Biochemist: The target is glycine cleavage system protein H from Niastella: MSKSKFVKRDLYYTNDHEWIDYQGSVAYVGICEFKLKGIKQVHQMLFPEMLGVMKKGEVIATIHYEDYKISIHMPVDGKIVSINEALLPEGNNLLLTQPENNGWVALIVPSQPYERKGLLQPEQYRIFTKRKF

The starting minibinder is: SSSAEARRIAEEILQVVRESPNHGSEYGQRLERALEEFLKASEKNPGGPTLRDLKRMLTRVEREWRRQQ

Computed backbone of the complex, before any changes:
């Protein structure tokens, strides 16, 4: 029997390309493939020394590749209760190959777990990423 | 293990719920009760329930609460 990491997805997005998948009063948080375009190898994933209660917009992880870095931010106020330790070994490809599922970054308990205000629904995110100006 | 992780996470959620300004809300009370029942079941059978079971319970609590709104 295959393991089901995600029981029926309940996905929302930020304008900074984070995704959040609500599993009732907990949620998985990760980074969308869109923000990882062009990255061929992740050197390291770094997490702040003190994780726990975080406000929306605070950095929860940093992706280091070549001489650059990308920050991943807390999508809603809440408490980080786990990080995905499969992302910690240097040279693993999980983030780049499965960023929107098994490459999740953090498991959180949102402060207001029923609220969805300030997040993009999937169709809104799709439109956001496809705009041409 | 999956069961040990589930117990730890359930305890974290319970702490958040109990310390929340919304602790007295109907949703908060339902969630607290369900978490207490989950932890009691885990104590009786440490090999289950699993993290998958926890997530299913959490989504069920939310769904049932939404249906009654």
């Amino acid at each position: 029997m295959s393991k089901s990491k995600f029981v029926k997805r309940d996905l929302y997005y930020t304008n900074d390309h984070e995704w959040i998948d609500y599993q009732g009063s907990v949620a998985y948080v990760g980074i969308c493939e869109f923000k990882l375009k062009g990255i061929k190898q992740v050197h390291q994933m770094l997490f702040p020394e003190m994780l726990g209660v975080m406000k929306k917009g605070e950095v929860i992880a940093t992706i280091h590749y070549e001489d650059y870095k990308i920050s991943i931010h807390m999508p809603v106020d809440g408490k980080i209760v786990s990080i995905n330790e499969a992302l910690l070994p240097e040279g693993n490809n999980l983030l780049l190959t499965q960023p929107e599922n098994n490459g999740w970054v953090a498991l959180i308990v949102p402060s207001q777990p029923y609220e969805r205000k300030g997040l993009l629904q999937p169709e809104q995110y799709r439109i956001f990423t496809k705009r041409k100006f | 293990s999956s069961s040990a992780e589930a117990r730890r996470i359930a305890e974290e959620i319970l702490q958040v719920v109990r310390e929340s300004p919304n602790h007295g809300s109907e949703y908060g009370q339902r969630l607290e009760r369900a978490l207490e029942e989950f932890l009691k079941a885990s104590e009786k059978n440490p090999g289950g329930p699993t993290l998958r079971d926890l997530k299913r319970m959490l989504t069920r609590v939310e769904r049932e609460w939404r249906r009654q709104q």

Structural biologist: All structures and binding effects here are model predictions, and experiments might show something different.

Biochemist: What do Arg52His and Thr59Ile do in the binder's third helix?

Structural biologist: They are predicted to strengthen binding, making this the running best. Arg52 only grazes the target's Ser4, whereas histidine rests against its Val7. Ile59 keeps threonine's contact with the target's Gln23 and also reaches Val7. Covering that hydrophobic valine probably helps, though neither substitution can claim the credit alone.

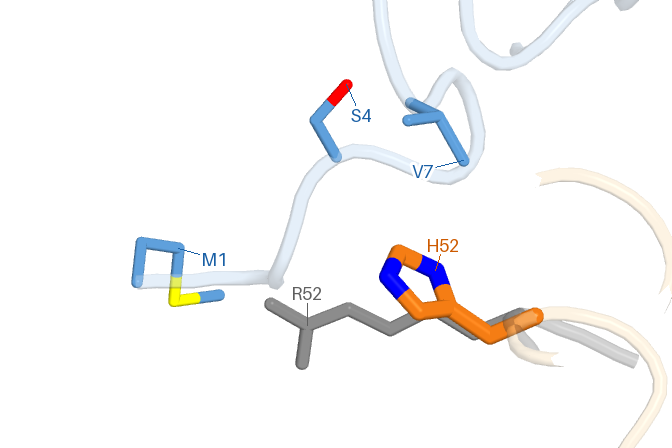
Arg52His near the target's Met1, Ser4 and Val7, with the old side chain gray, the new one orange and target residues blue. These views use one predicted model apiece and draw its polar contacts as dashes; the description keeps to bonds found in a majority of the models.

Biochemist: And Ile13Tyr, in the first helix?

Structural biologist: Computed binding goes down sharply, with no reliable pose. Ile13 nestles against the target's Val26 and Val109, a nonpolar patch that may lack room for tyrosine's ring and hydroxyl.

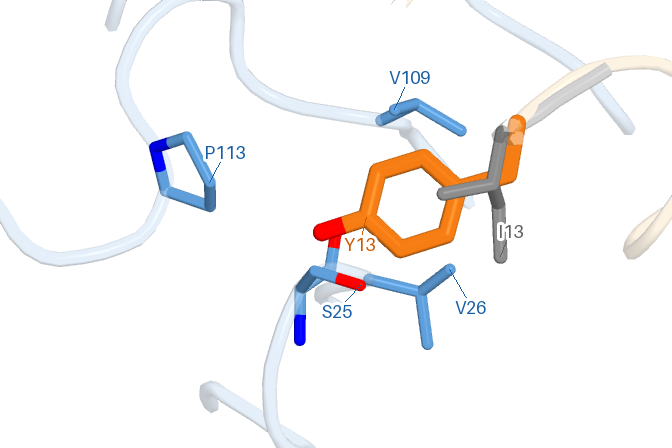
Ile13Tyr overlaid on the earlier pose, beside the target's Val26 and Val109.

Biochemist: What about Glu12Tyr and Gln15Tyr in the first helix, Asn22Met in the following loop, and His52Val?

Structural biologist: That variant is much less likely to bind, by the model. Tyr12 lies against the target's Lys79 and Val109 but cannot form glutamate's salt bridge to Lys79. Tyr15 and Val52 find no lasting contact. Met22 reaches the target's Pro113 and Tyr114, apparently too little compensation.

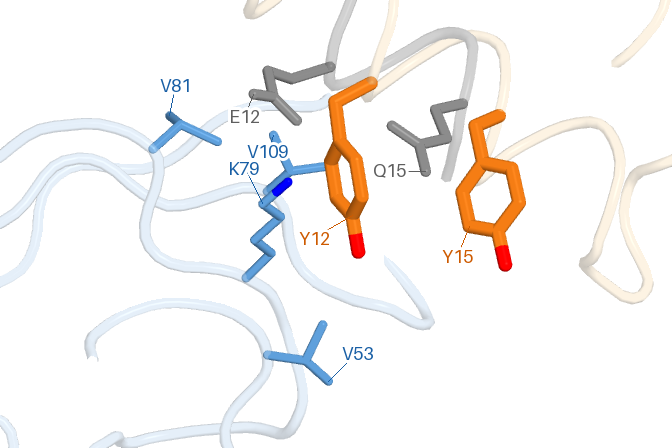
Glu12Tyr and Gln15Tyr near the target's Lys79, Val81 and Val109.

Biochemist: How does Glu62Ile fare in the third helix?

Structural biologist: It is strongly disfavored by the calculation, and its placement is uncertain. Glu62 forms a salt bridge with the target's Arg116, despite sitting near the like-charged Asp10. A branched hydrophobic side chain may suit these polar surroundings poorly.

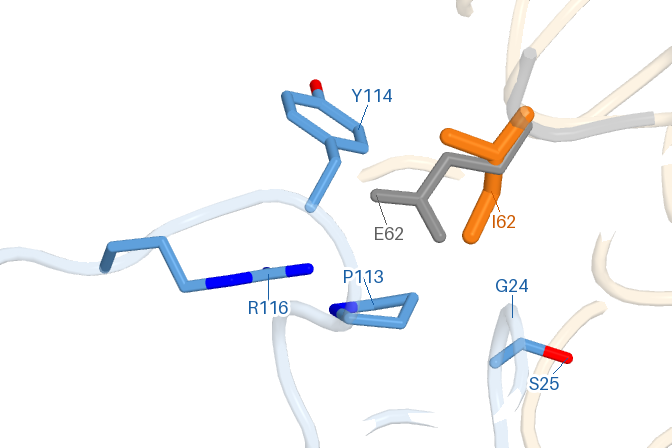
Glu62Ile overlaid on the earlier pose, near the target's Tyr114 and Arg116.

Biochemist: And Leu58Gly, a turn earlier?

Structural biologist: This is expected to be a stronger binder and becomes the running best. Leucine's contact with the target's Val26 goes, and glycine just brushes Gly24 and Ser25. However, the binder's Ile13 now reaches the target's Ser25, and Glu62 its Tyr114. Removing bulk may let the helices settle closer.

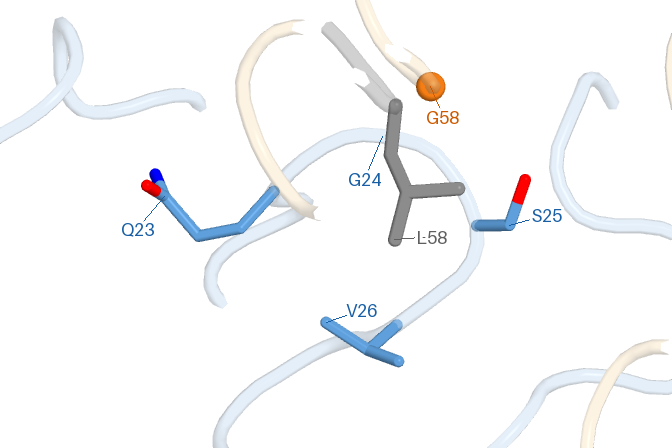
Leu58Gly beside the target's Gly24, Ser25 and Val26.

Biochemist: What happens with Lys55Met on that helix?

Structural biologist: Computed binding is essentially unchanged, so lysine stays. It lies against the target's Gln23 and Tyr28, hydrogen bonding to the latter. Methionine gives up that bond but adds contacts with Val7 and Val26, plausibly an even trade.

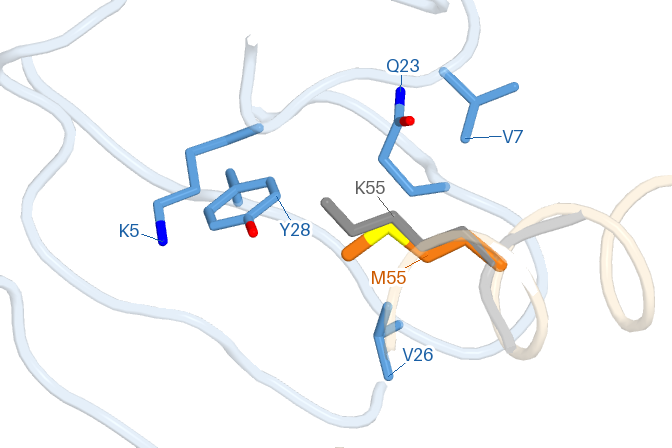
Lys55Met among the target's Val7, Gln23, Val26 and Tyr28.

Biochemist: Suppose Glu12Asp comes with His52Leu, Gly58His and Trp65Met in the third helix?

Structural biologist: They are predicted to weaken binding greatly, leaving no dependable pose. Aspartate may be too short for the target's Lys79, histidine restores bulk at 58, and methionine removes the ring resting on the target's Tyr114. Their effects cannot be separated.

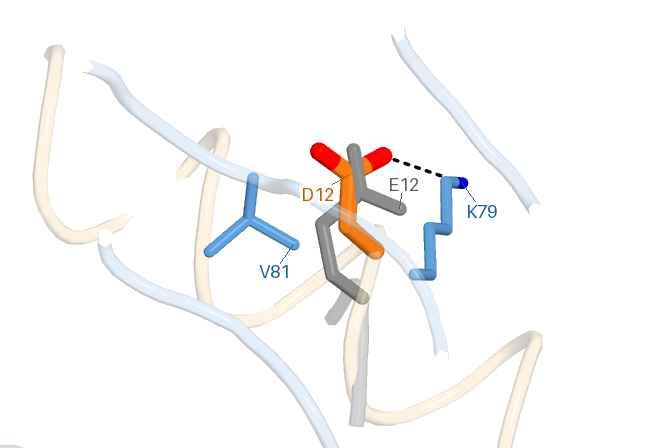
Glu12Asp near the target's Lys79 and Val81.

Biochemist: What of Ile13Phe, Lys55Arg and Glu62Met, with Tyr27Phe in the second helix?

Structural biologist: Computed binding falls steeply, and the model cannot place the binder with confidence. Tyr27 normally lies against the target's Pro113 and Tyr114. An aromatic ring at 13 and the loss of Glu62 echo earlier setbacks, but neither is isolated here.

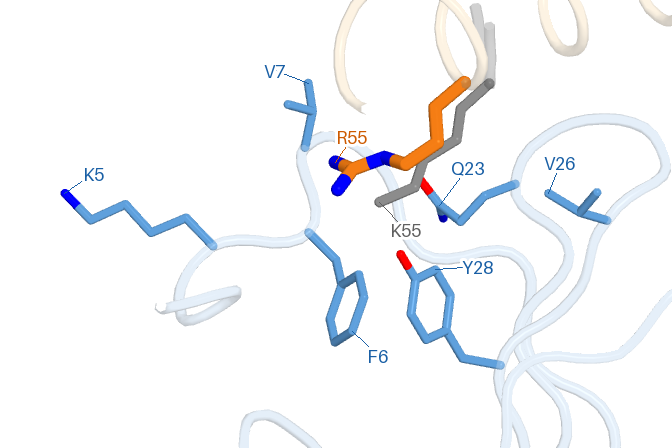
Lys55Arg near the target's Gln23, Val26 and Tyr28.

Biochemist: And Arg8Gly in the first helix with Leu51Tyr in the third?

Structural biologist: The pair is disfavored by the calculation. Glycine forfeits arginine's hydrogen bonds to the target's Ser82 and Val81 backbone. Tyr51 meets the target's Val26 and hydrogen bonds to Tyr28, but the binder's Lys55 loses its hold on Tyr28, so one contact seems merely to replace another.

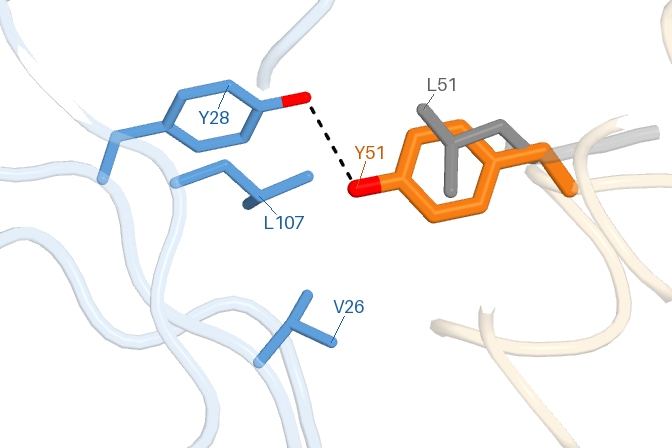
Leu51Tyr near the target's Val26, Tyr28 and Leu107.

Biochemist: How about Asn22Asp, with His52Glu, Arg60Gln and Gln68Ser along the third helix?

Structural biologist: By the model, this variant is more likely to bind, and it becomes the running best. Asp22 rests against and hydrogen bonds to the target's Tyr114, where asparagine only skimmed Gln112. Glu52 meets the target's Phe6 and bonds to the Val7 backbone, while the binder's Arg56 gains a bond to the Lys5 backbone. Positions 60 and 68 make no lasting contact. The new bonds may explain the gain, which comes despite Glu62 losing its salt bridge.

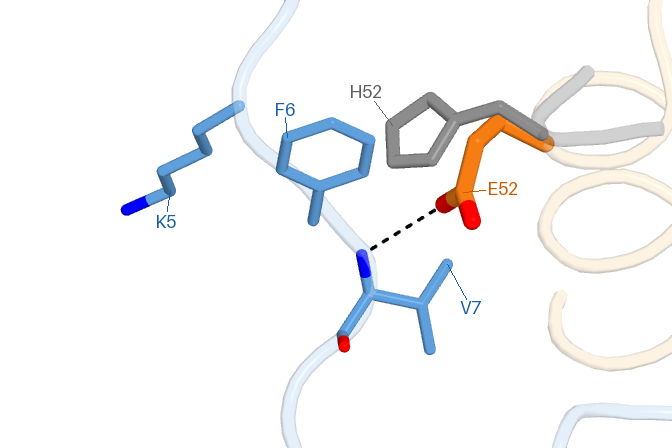
His52Glu beside the target's Lys5, Phe6 and Val7.

Biochemist: What do Arg8Val, Glu12Tyr, Glu52Tyr and Arg56Leu do together?

Structural biologist: The result is expected to be a far weaker binder. Tyr52 and Leu56 both touch the target's Val7, but the hydrogen bonds from 8, 52 and 56 vanish, as does the salt bridge from 12. Nonpolar contact seems a poor replacement for so much polar pairing.

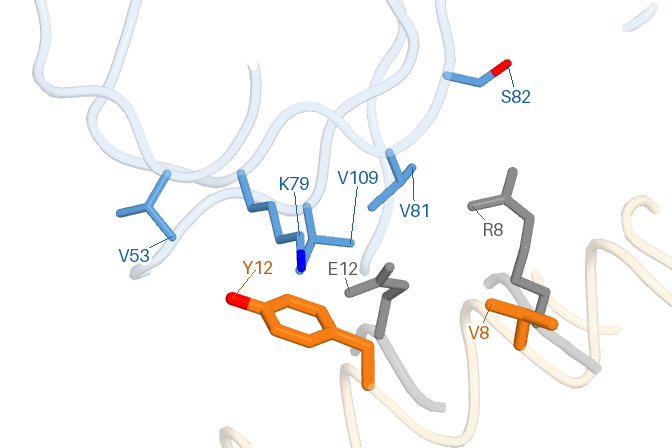
Glu12Tyr and Arg8Val near the target's Lys79, Val81 and Ser82.

Biochemist: And Glu5Ile in the first helix, Leu31Met in the second, plus Lys55Arg and Arg56Glu?

Structural biologist: Computed binding goes down. Positions 5 and 31 scarcely touch the target either way. Arg55 bonds to the target's Gln23 instead of Tyr28, Glu56 loses the Lys5 backbone, and the binder's Glu52 and Ile59 release Val7. That loosened grip on the target's N-terminal loop may be the cause.

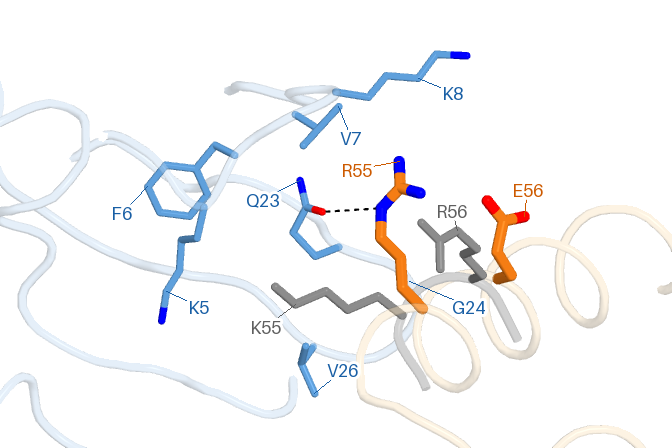
Lys55Arg and Arg56Glu near the target's Lys5, Val7 and Gln23.

Biochemist: What about Trp65Val alone?

Structural biologist: It is predicted to weaken binding. Tryptophan's broad ring lies against the target's Tyr114, which valine hardly reaches, and the binder's Asp22 loses its hydrogen bond there too. A large side chain appears to help secure this tyrosine.

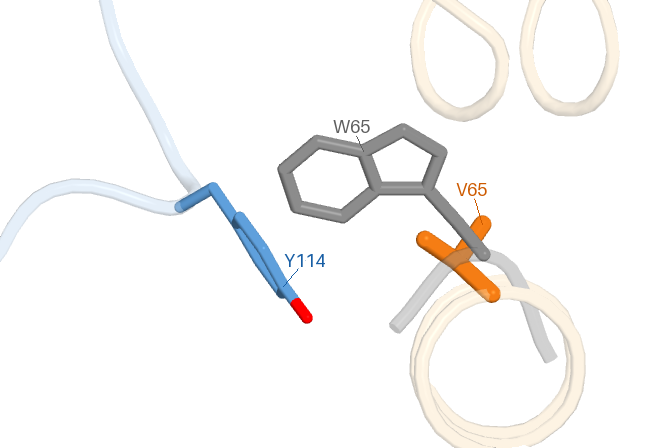
Trp65Val beside the target's Tyr114.

Biochemist: How do Glu5Asp, Leu51Tyr, Glu52Lys and Glu62Lys fare?

Structural biologist: The calculation disfavors them heavily. Lys62 brings positive charge near the target's Arg116, probably repelling it, and Lys52 loses the contacts with Phe6 and Val7. Tyr51 again bonds to the target's Tyr28 while the binder's Lys55 lets go.

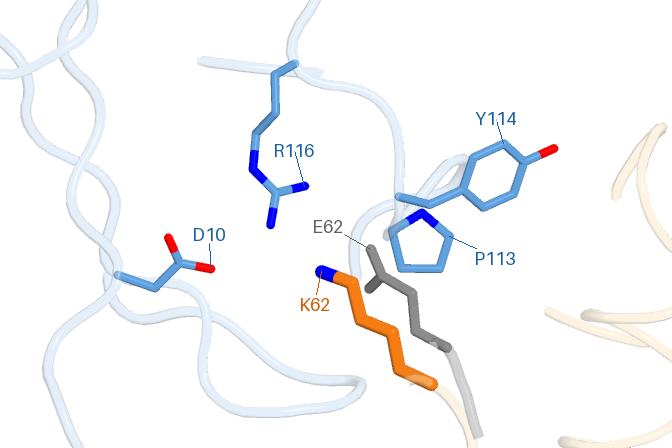
Glu62Lys near the target's Asp10, Tyr114 and Arg116.

Biochemist: And Glu12Val, with Asp22Gln and Ser25Thr in the loop and Arg66Glu in the third helix?

Structural biologist: The model finds this variant less likely to bind. Val12 touches the target's Lys79, Val81 and Val109 but offers no charge. Gln22 and Glu66 give up hydrogen bonds to the target's Tyr114, and Thr25 stays clear. Both ends of the interface lose polar partners, a likely cost.

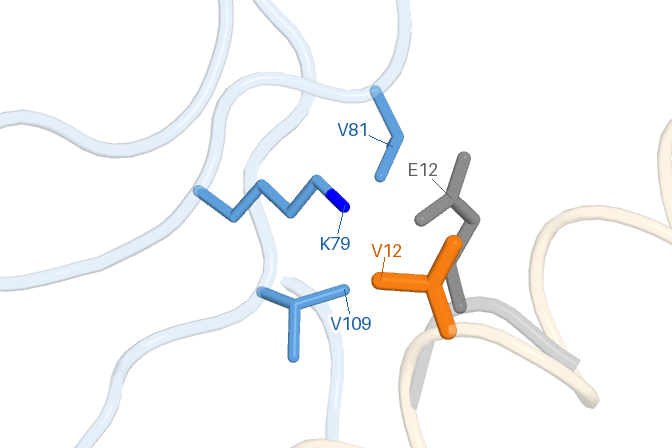
Glu12Val near the target's Lys79, Val81 and Val109.

Biochemist: What about Ala10Gly and Glu12Ala, with Arg63Glu and Arg66Glu?

Structural biologist: A weaker binder is expected. Ala12 hardly reaches the target's Lys79 or Val81. Glu66 touches the target's Tyr114 without arginine's backbone bond, and the binder's Asp22 disengages. Positions 10 and 63 make no lasting contact, although glycine could destabilize the first helix.

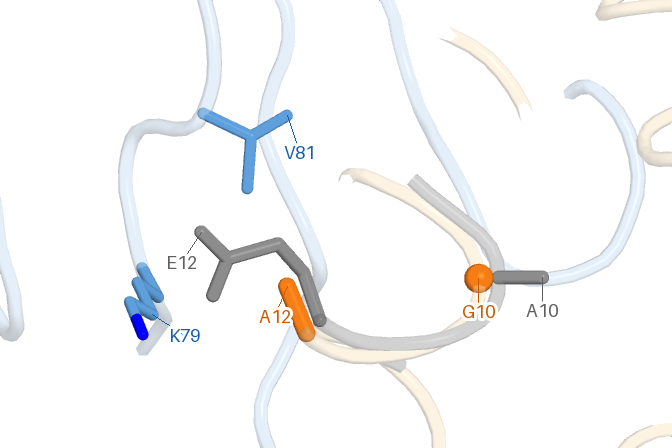
Glu12Ala and Ala10Gly, with the target's Lys79 and Val81.

Biochemist: And Glu52Ile by itself?

Structural biologist: Computed binding holds about level, so glutamate stays. Isoleucine only brushes the target's Phe6 and Val7, and the backbone bonds from the binder's 52 and 56 disappear. The contacts don't explain this tolerance, but it suggests those bonds are dispensable.

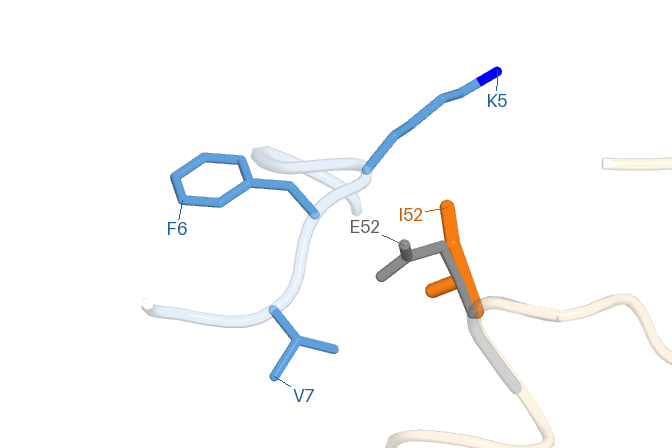
Glu52Ile beside the target's Lys5, Phe6 and Val7.

Biochemist: Which design comes out best overall?

Structural biologist: The one carrying Asn22Asp, Arg52Glu, Leu58Gly, Thr59Ile, Arg60Gln and Gln68Ser. It has a confidently modelled interface and is predicted to bind far more strongly than the starting design.

Its sequence is: SSSAEARRIAEEILQVVRESPDHGSEYGQRLERALEEFLKASEKNPGGPTLEDLKRMGIQVEREWRRSQ

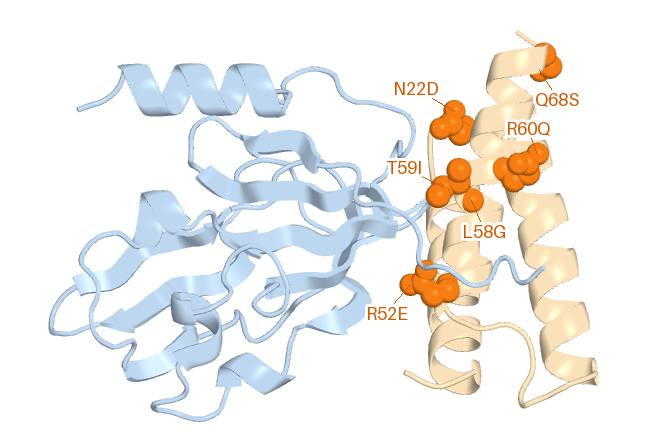
The final complex, target pale blue and binder pale orange, with side chains that differ from the start as orange spheres.

Biochemist: So what does this target want from a binder?

Structural biologist: The predictions favor a compact hydrophobic side chain at binder position 13, against the target's Val26 and Val109, and minimal bulk at 58. Around the target's Tyr114, they favor tryptophan at 65 and glutamate at 62, accompanied by the binder's Tyr27 and hydrogen bonds from Asp22 and Arg66.

On the first helix, they favor Glu12 pairing with the target's Lys79, and Arg8 bonding to its Val81 and Ser82, although those two are only ever changed alongside other residues. The binder's Ile59 covers the target's Val7. Nearby there is latitude, with lysine or methionine at 55 and glutamate or isoleucine at 52.

They disfavor tyrosine at 13, isoleucine at 62 and valine at 65. Less certainly, they also argue against positive charge facing the target's Arg116, and against giving up several polar contacts for extra hydrophobic ones.